# Side-chain changes in a minibinder against NEURL4

The target is human Neuralized-like protein 4 (NEURL4).

Target sequence: TLEFLENHGKNILLSNGNRTATRVASYNQGIVVINQPLVPQLLVQVRIDFLNRQWTSSLVLGVITCAPERLNFPASACALKRAAWLLRGRGVFHNGLKICEKFGPNLDTCPEGTILGLRLDSSGGLHLHVNGVDQGVAVPDVPQPCHALVDLYGQCEQVTIVNP

Starting binder sequence: DEKEEKIKEIILRALELVRKGELEEALELIVEAIRLAVENKDKYILVTAIWLIAYIARRLGDPELLEKVLELAEEAYELTEWPIIKWYIANLERALEE

Here is the predicted structure of the unmutated complex.
């Protein structure tokens, strides 16, 4: 069963059998990681439950390729410099370097109720899904194993895993 | 810094060529970026460059190229000692075996 790992950002409270993550303070310290690595047959899906539109930036979505159970998370996912591929706003980032200016929709504008999905294809390409629609390959050839990551940053205060 | 910025620029140009399917042209750029990153000890950029050259090499499939890229990845590992580079090394070794 997909759950958020117990190792998470300091401002996160897990609930709903560890399937819901809430950022309960500040605007950061909100990194959560899915407990199972991505495999080609697995589409990890999270729903945006609550947004606070007073912030301008919103959640970051992506993958981390190091073992997540004992990792010390930084205050935000964008500070991960060694083993992360991230979707932020309209861009794609690898270890802090913006490798694509515009891919898929602007995550900073996704409304409450949006379901965001991540999966690997058979060639190791990372796909983003938005409300069930495949947006294509964000990153080719992602190293495995990797785990889906959500940073409940800024606007984003709660997400829930909605895998069937 | 200005050297790091130039290396980033080369990598981004190589990425654009990869997206267009111009793999051999991209390869020339990314080899240059790797050598500059190693020379300047730019460990973070080097990881991104290794990711890209490993991907290009696997797409092209040339055993001599794969061996050369493996040597570059091993040099990057000696500089960084970061586990992610070991994954690329293993991935390249598997590609050489078939």
């Amino acid at each position: 069963t997909l759950e958020f790992l117990e190792n998470h950002g300091k401002n996160i409270l897990l609930s709903n059998g560890n399937r819901t993550a809430t950022r309960v303070a500040s605007y950061n310290q909100g990194i959560v990681v899915i407990n199972q690595p991505l495999v080609p047959q697995l589409l990890v899906q999270v729903r945006i439950d609550f947004l606070n539109r007073q912030w301008t930036s919103s959640l970051v979505l992506g993958v981390i390729t190091c073992a997540p159970e004992r990792l010390n998370f930084p205050a935000s996912a964008c500070a991960l410099k060694r083993a992360a591929w991230l979707l932020r706003g309209r861009g794609v980032f690898h270890n802090g370097l913006k490798i694509c200016e515009k891919f898929g929709p602007n995550l900073d504008t996704c409304p409450e109720g949006t379901i965001l999905g991540l999966r690997l294809d058979s060639s190791g390409g990372l796909h983003l899904h938005v409300n069930g629609v495949d947006q294509g390959v964000a990153v080719p050839d992602v190293p495995q194993p990797c785990h889906a990551l959500v940073d409940l940053y800024g606007q984003c205060e709660q997400v829930t895993i909605v895998n069937p | 810094d200005e050297k790091e910025e130039k290396i980033k620029e080369i990598i981004l140009r190589a990425l654009e060529l990869v997206r267009k399917g111009e793999l051999e042209e991209a390869l020339e750029l990314i080899v240059e970026a790797i050598r500059l990153a190693v020379e300047n000890k730019d460990k973070y950029i080097l990881v991104t460059a290794i990711w890209l050259i490993a991907y290009i090499a696997r797409r092209l499939g040339d055993p001599e190229l794969l061996e050369k890229v493996l040597e570059l990845a091993e040099e990057a590992y000696e500089l960084t000692e970061w586990p992610i580079i070991k994954w690329y090394i293993a991935n390249l070794e598997r590609a050489l075996e078939e």

All structures and outcomes here are computed rather than measured, and real binding may differ.

## 1. Trp82 to Tyr

Q: Binder Trp82, in a loop, rests against target Arg82. How does predicted binding shift, if at all, with Tyr there?

A: It doesn't shift appreciably, so the starting design remains the current lead. Tyr also lies against Arg82, suggesting that either ring serves.

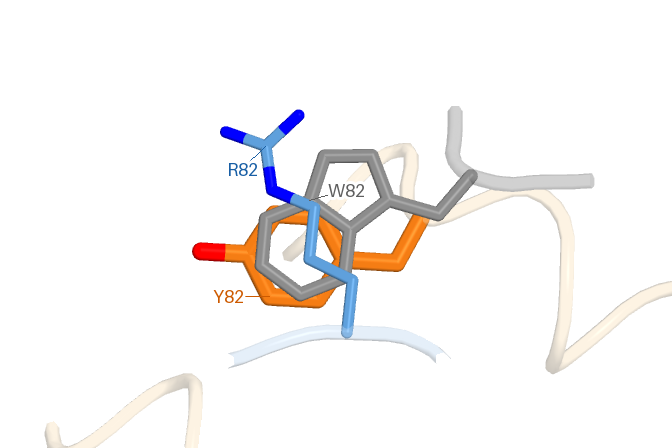
Trp82 to Tyr, with the old side chain in gray, the new one in orange and target Arg82 in blue. Here and below, any dashes link polar atoms that lie close in one sampled model; the text follows the consensus of the predictions, so the two can differ.

## 2. Trp87 to Phe

Q: Trp87, on binder helix 5, touches target Pro143 and hydrogen-bonds to the Gln144 backbone. Would ordering Phe here give me a better predicted binder?

A: No, a roughly equivalent one, and Trp stays. Phe touches both target residues, which may offset its inability to form the hydrogen bond.

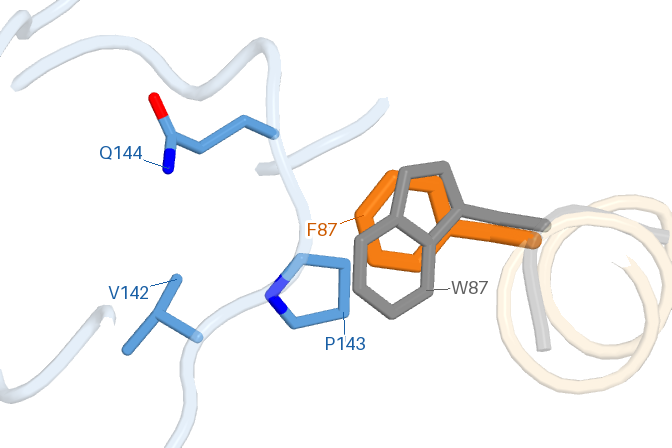
Trp87 to Phe, beside target Val142, Pro143 and Gln144.

## 3. Trp87 to Tyr

Q: Should I prioritize changing that same Trp87, beside target Pro143 and Gln144, to Tyr?

A: Yes; predicted binding rises sharply, and this variant becomes the current lead. Tyr keeps both interactions, while binder Leu12 gains contact with target Lys98, Cys100 and Glu101. A smaller ring that still donates a hydrogen bond may seat the binder better, though the local contacts hardly explain so large a gain.

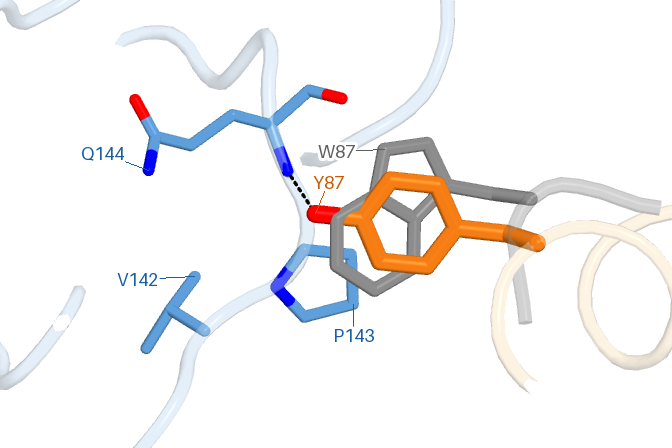
Trp87 to Tyr, beside target Val142, Pro143 and Gln144.

## 4. Tyr44 to Met

Q: Tyr44, on binder helix 3, leans on target Lys81. How does Met shift predicted binding?

A: It stays about level, and the change is dropped. Met also touches Lys81, so that contact apparently needs no ring.

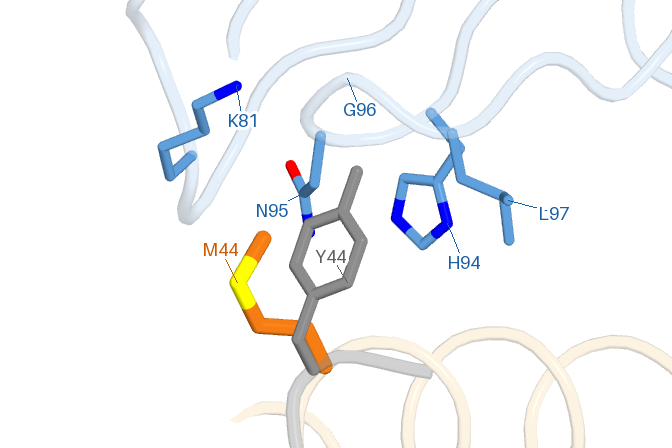
Tyr44 to Met, with target Lys81, His94, Asn95 and Leu97.

## 5. Lys8 to Tyr

Q: Lys8, on binder helix 1, contacts target Leu97. Would Tyr be expected to give me a better binder?

A: No, a comparable one, so Lys stays. Tyr keeps the Leu97 contact, reaches target Lys98 and hydrogen-bonds to its backbone. Binder Leu12 meanwhile loses target Lys98, Cys100 and Glu101, so the effects may cancel.

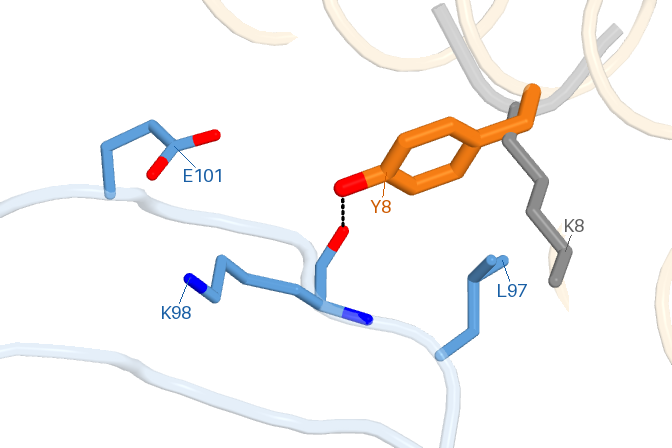
Lys8 to Tyr, with target Leu97, Lys98 and Glu101.

## 6. Tyr44 to Glu

Q: Binder Tyr44 sits against the positively charged target Lys81. Should I prioritize Glu here?

A: There is no particular reason to; predicted binding is essentially unchanged, and Tyr stays. Glu finds no lasting partner on the target. Nearby opposite charges do not guarantee a salt bridge.

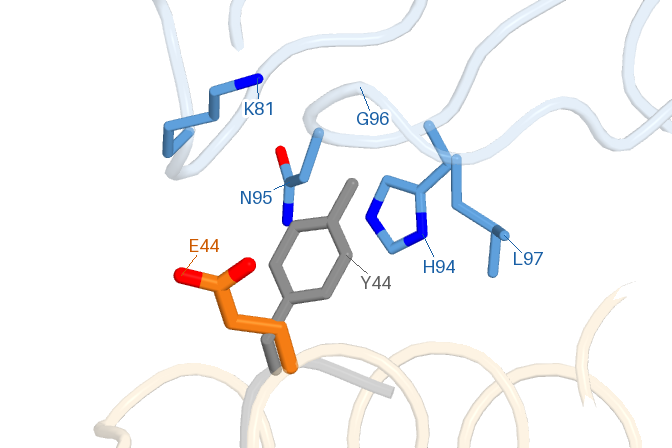
Tyr44 to Glu, with target Lys81, His94, Asn95 and Leu97.

## 7. Val47 to Lys

Q: Val47, on binder helix 3, has no consistent contact with the target. What happens to predicted binding with Lys there?

A: It shifts steeply downward, and Val stays. The binder can no longer be placed reliably on the target. A long, positive side chain may be unwelcome near target Lys81 and Arg82, but no dependable contacts confirm this.

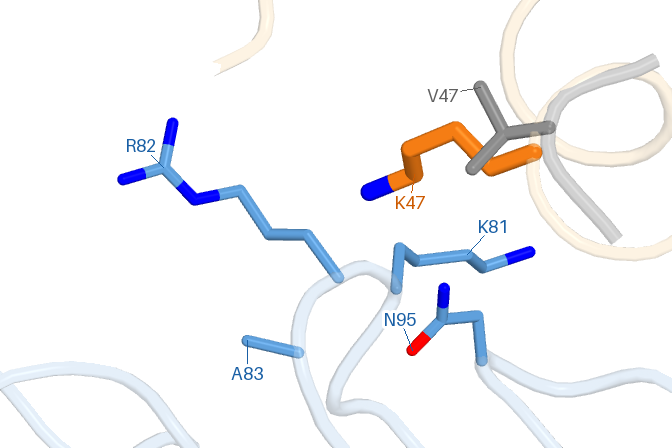
Val47 to Lys, with target Lys81, Arg82, Ala83 and Asn95.

## 8. Tyr44 to Gln

Q: Binder Tyr44 still rests on target Lys81. Would ordering Gln here give me a better predicted binder?

A: Yes, a better one, which becomes the current lead. Gln hydrogen-bonds to the backbones of target Lys81 and Asn95. Its amide can donate hydrogen bonds, unlike Met or charged Glu, and probably reaches these backbone groups more easily than the rigid Tyr.

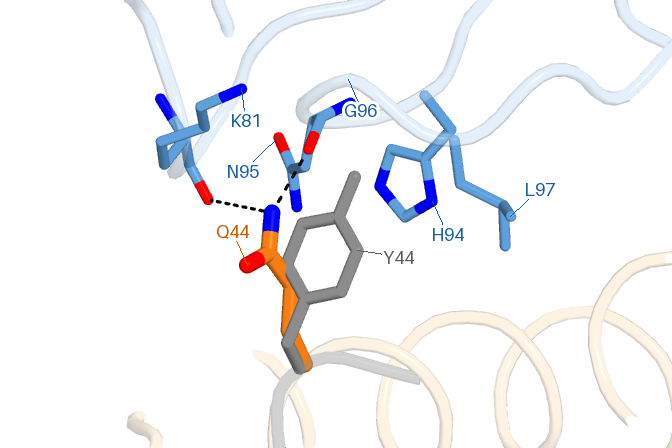
Tyr44 to Gln, with target Lys81, His94, Asn95 and Leu97.

## 9. Leu15 to Lys, Gln44 to Glu, Tyr88 to Ile

Q: Binder Leu15 (helix 1) touches target Ile99, binder Gln44 bonds to the target backbone at Lys81 and Asn95, and binder Tyr88 (helix 5) meets target Pro143. Should I prioritize changing them to Lys, Glu and Ile, respectively?

A: No; predicted binding falls heavily, and the current lead stands. No trustworthy bound arrangement emerges. Placing a charge by Ile99, removing the amide and taking a ring off Pro143 could each contribute, but their effects cannot be separated.

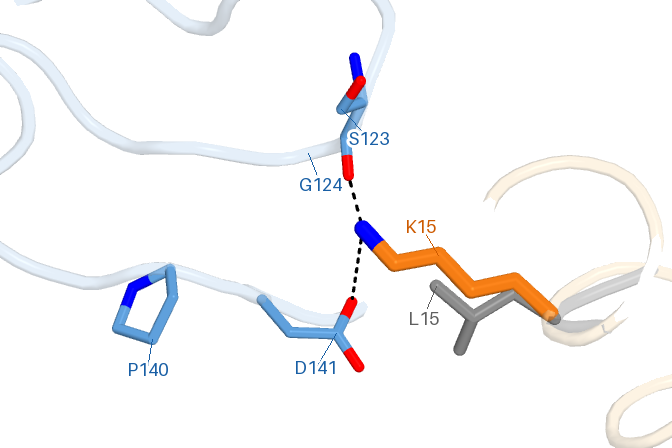
Leu15 to Lys, with the earlier binder overlaid on the variant's pose and target Ser123, Gly124, Pro140 and Asp141 drawn.

## 10. Thr48 to Asn

Q: Thr48, on binder helix 3, touches target His94 and Leu97 and hydrogen-bonds to that histidine. How does Asn shift predicted binding?

A: It shifts far downward, so Thr stays. Asn keeps the same interactions, which leaves the drop largely unexplained. Binder Trp51 loses target Trp85, and binder Leu12 loses target Lys98 and Cys100, so the branched shape of Thr may help position the surrounding interface.

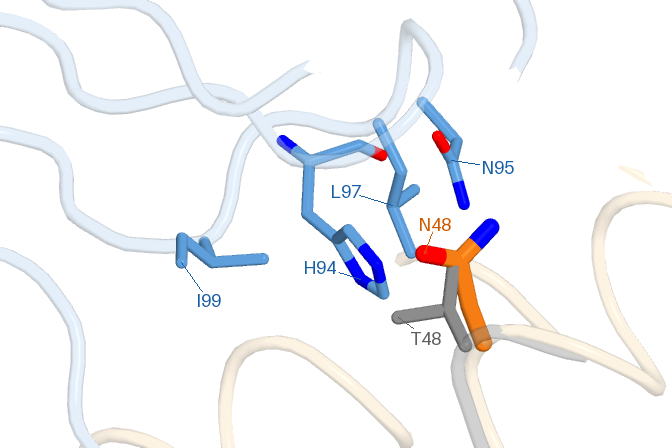
Thr48 to Asn, with target His94, Asn95, Leu97 and Ile99.

## 11. Leu15 to Met, Trp82 to Asp, Ile84 to Asp

Q: Binder Leu15, Trp82 and Ile84 (helix 5) touch target Ile99, Arg82 and Pro143, respectively. Would Met15 with Asp82 and Asp84 give me a better predicted binder?

A: Yes, and all three changes enter the current lead. Met15 stays on Ile99, Asp82 adds a salt bridge with Arg82, and Asp84 keeps Pro143 while hydrogen-bonding to target Thr65. The backbone of binder Thr80 also bonds to Arg82. Better polar pairing with these target loops may help, but no single change can take the credit.

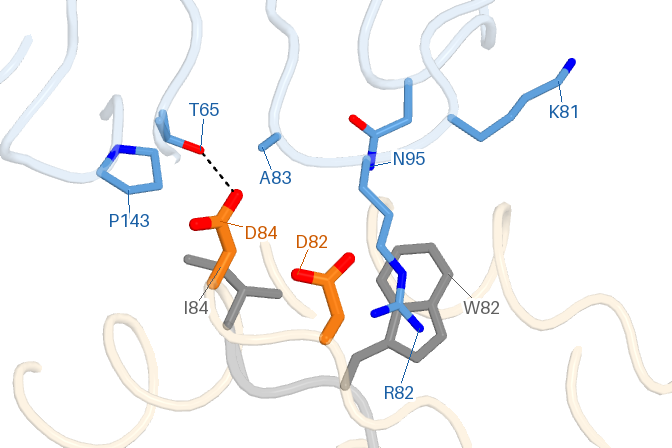
Trp82 to Asp and Ile84 to Asp, with target Thr65, Arg82, Asn95 and Pro143.

## 12. Val47 to Gln

Q: In the current lead, binder Val47 only grazes target His94 and Asn95. Should I prioritize Gln here?

A: Not especially; predicted binding is much the same, and Val stays. Gln hydrogen-bonds to Asn95, but binder Asp82 loses its salt bridge with target Arg82, possibly an even trade.

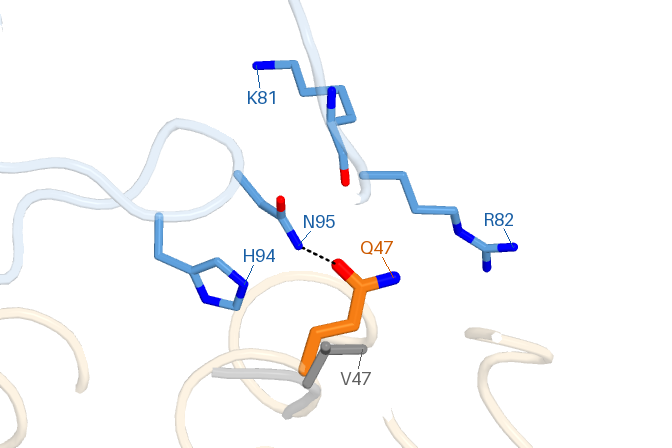
Val47 to Gln, with target Lys81, Arg82, His94 and Asn95.

## 13. Leu12 to Met, Arg19 to Ile, Asp82 to Tyr

Q: On binder helix 1, Leu12 spans target Lys98 through Glu101. Binder Arg19, on the same helix, touches target Cys100 and bonds to the Val137 and Ala138 backbones, while binder Asp82 pairs with target Arg82. How does predicted binding shift with Met12, Ile19 and Tyr82?

A: It shifts downward, and none is kept. Met12 reaches only Lys98 and Ile99, Ile19 makes no stable target contact, and Tyr82 touches Arg82 without a salt bridge. The lost polar interactions are a plausible cause, though no change is tested alone in this design.

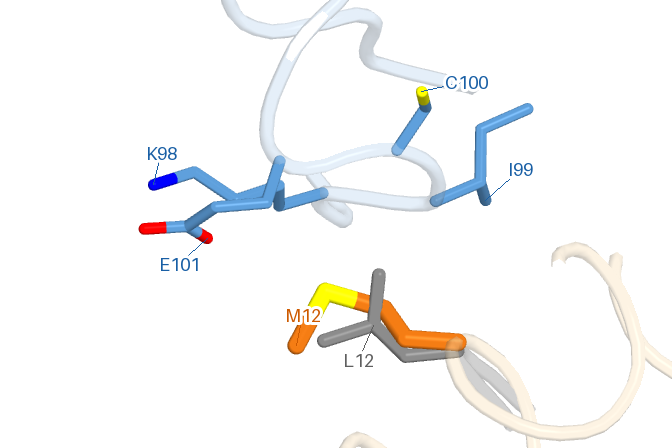
Leu12 to Met, with target Lys98, Ile99, Cys100 and Glu101.

## 14. Leu12 to Lys

Q: Binder Leu12 lies along target Lys98, Ile99, Cys100 and Glu101. Would ordering Lys here give me a better predicted binder?

A: No, an equivalent one, so Leu stays. Lys still touches Lys98 and Ile99 and forms a salt bridge with Glu101. Binder Met15 loses target Ile99, which may offset the new pairing.

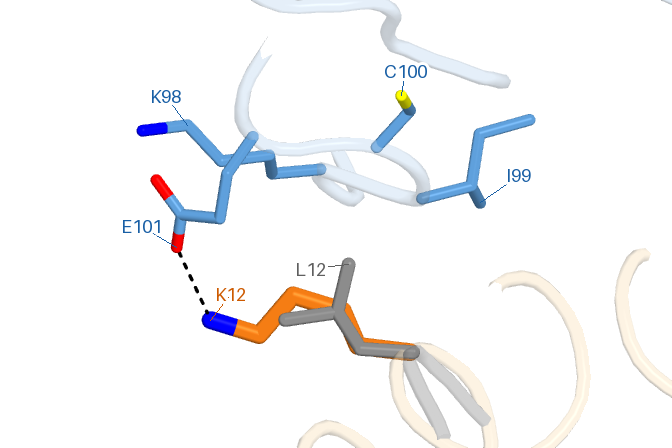
Leu12 to Lys, with target Lys98, Ile99, Cys100 and Glu101.

## What this target wants from a binder

Variant 11 is the best overall and is predicted to bind far better than the start. It carries Leu15 to Met, Tyr44 to Gln, Trp82 to Asp, Ile84 to Asp and Trp87 to Tyr.

Final binder sequence: DEKEEKIKEIILRAMELVRKGELEEALELIVEAIRLAVENKDKQILVTAIWLIAYIARRLGDPELLEKVLELAEEAYELTEDPDIKYYIANLERALEE

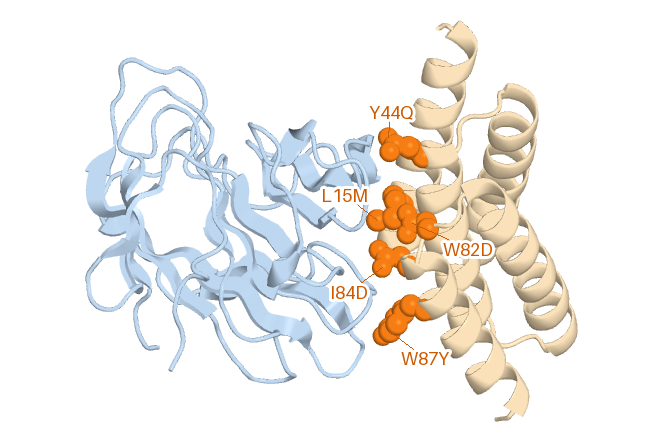
The final complex, with the target in pale blue, the binder in pale orange and side chains that differ from the start as orange spheres.

The predictions favor hydrocarbon contact with the target strand around Leu97 and Ile99, supplied by binder Lys8, Ile11, Leu12 and Met15. They also favor aromatic rings along the target loop from Pro140 to Gln144, supplied by binder Trp51, Tyr55, Tyr87 and Tyr88. The clearest individual preferences in the binder are Tyr at 87, Gln at 44 and Thr over Asn at 48.

Polar partners complete the modelled interface: binder Arg19 with the target backbone, binder Arg58 with target Asp141, and binder Asp82 and Asp84 with target Arg82 and Thr65. Their separate contributions remain uncertain.

The predictions disfavor Lys at binder position 47 and Asn at 48, along with the combinations Lys15, Glu44 and Ile88, and Met12, Ile19 and Tyr82. A new hydrogen bond or salt bridge often brings no predicted gain when contacts elsewhere are lost.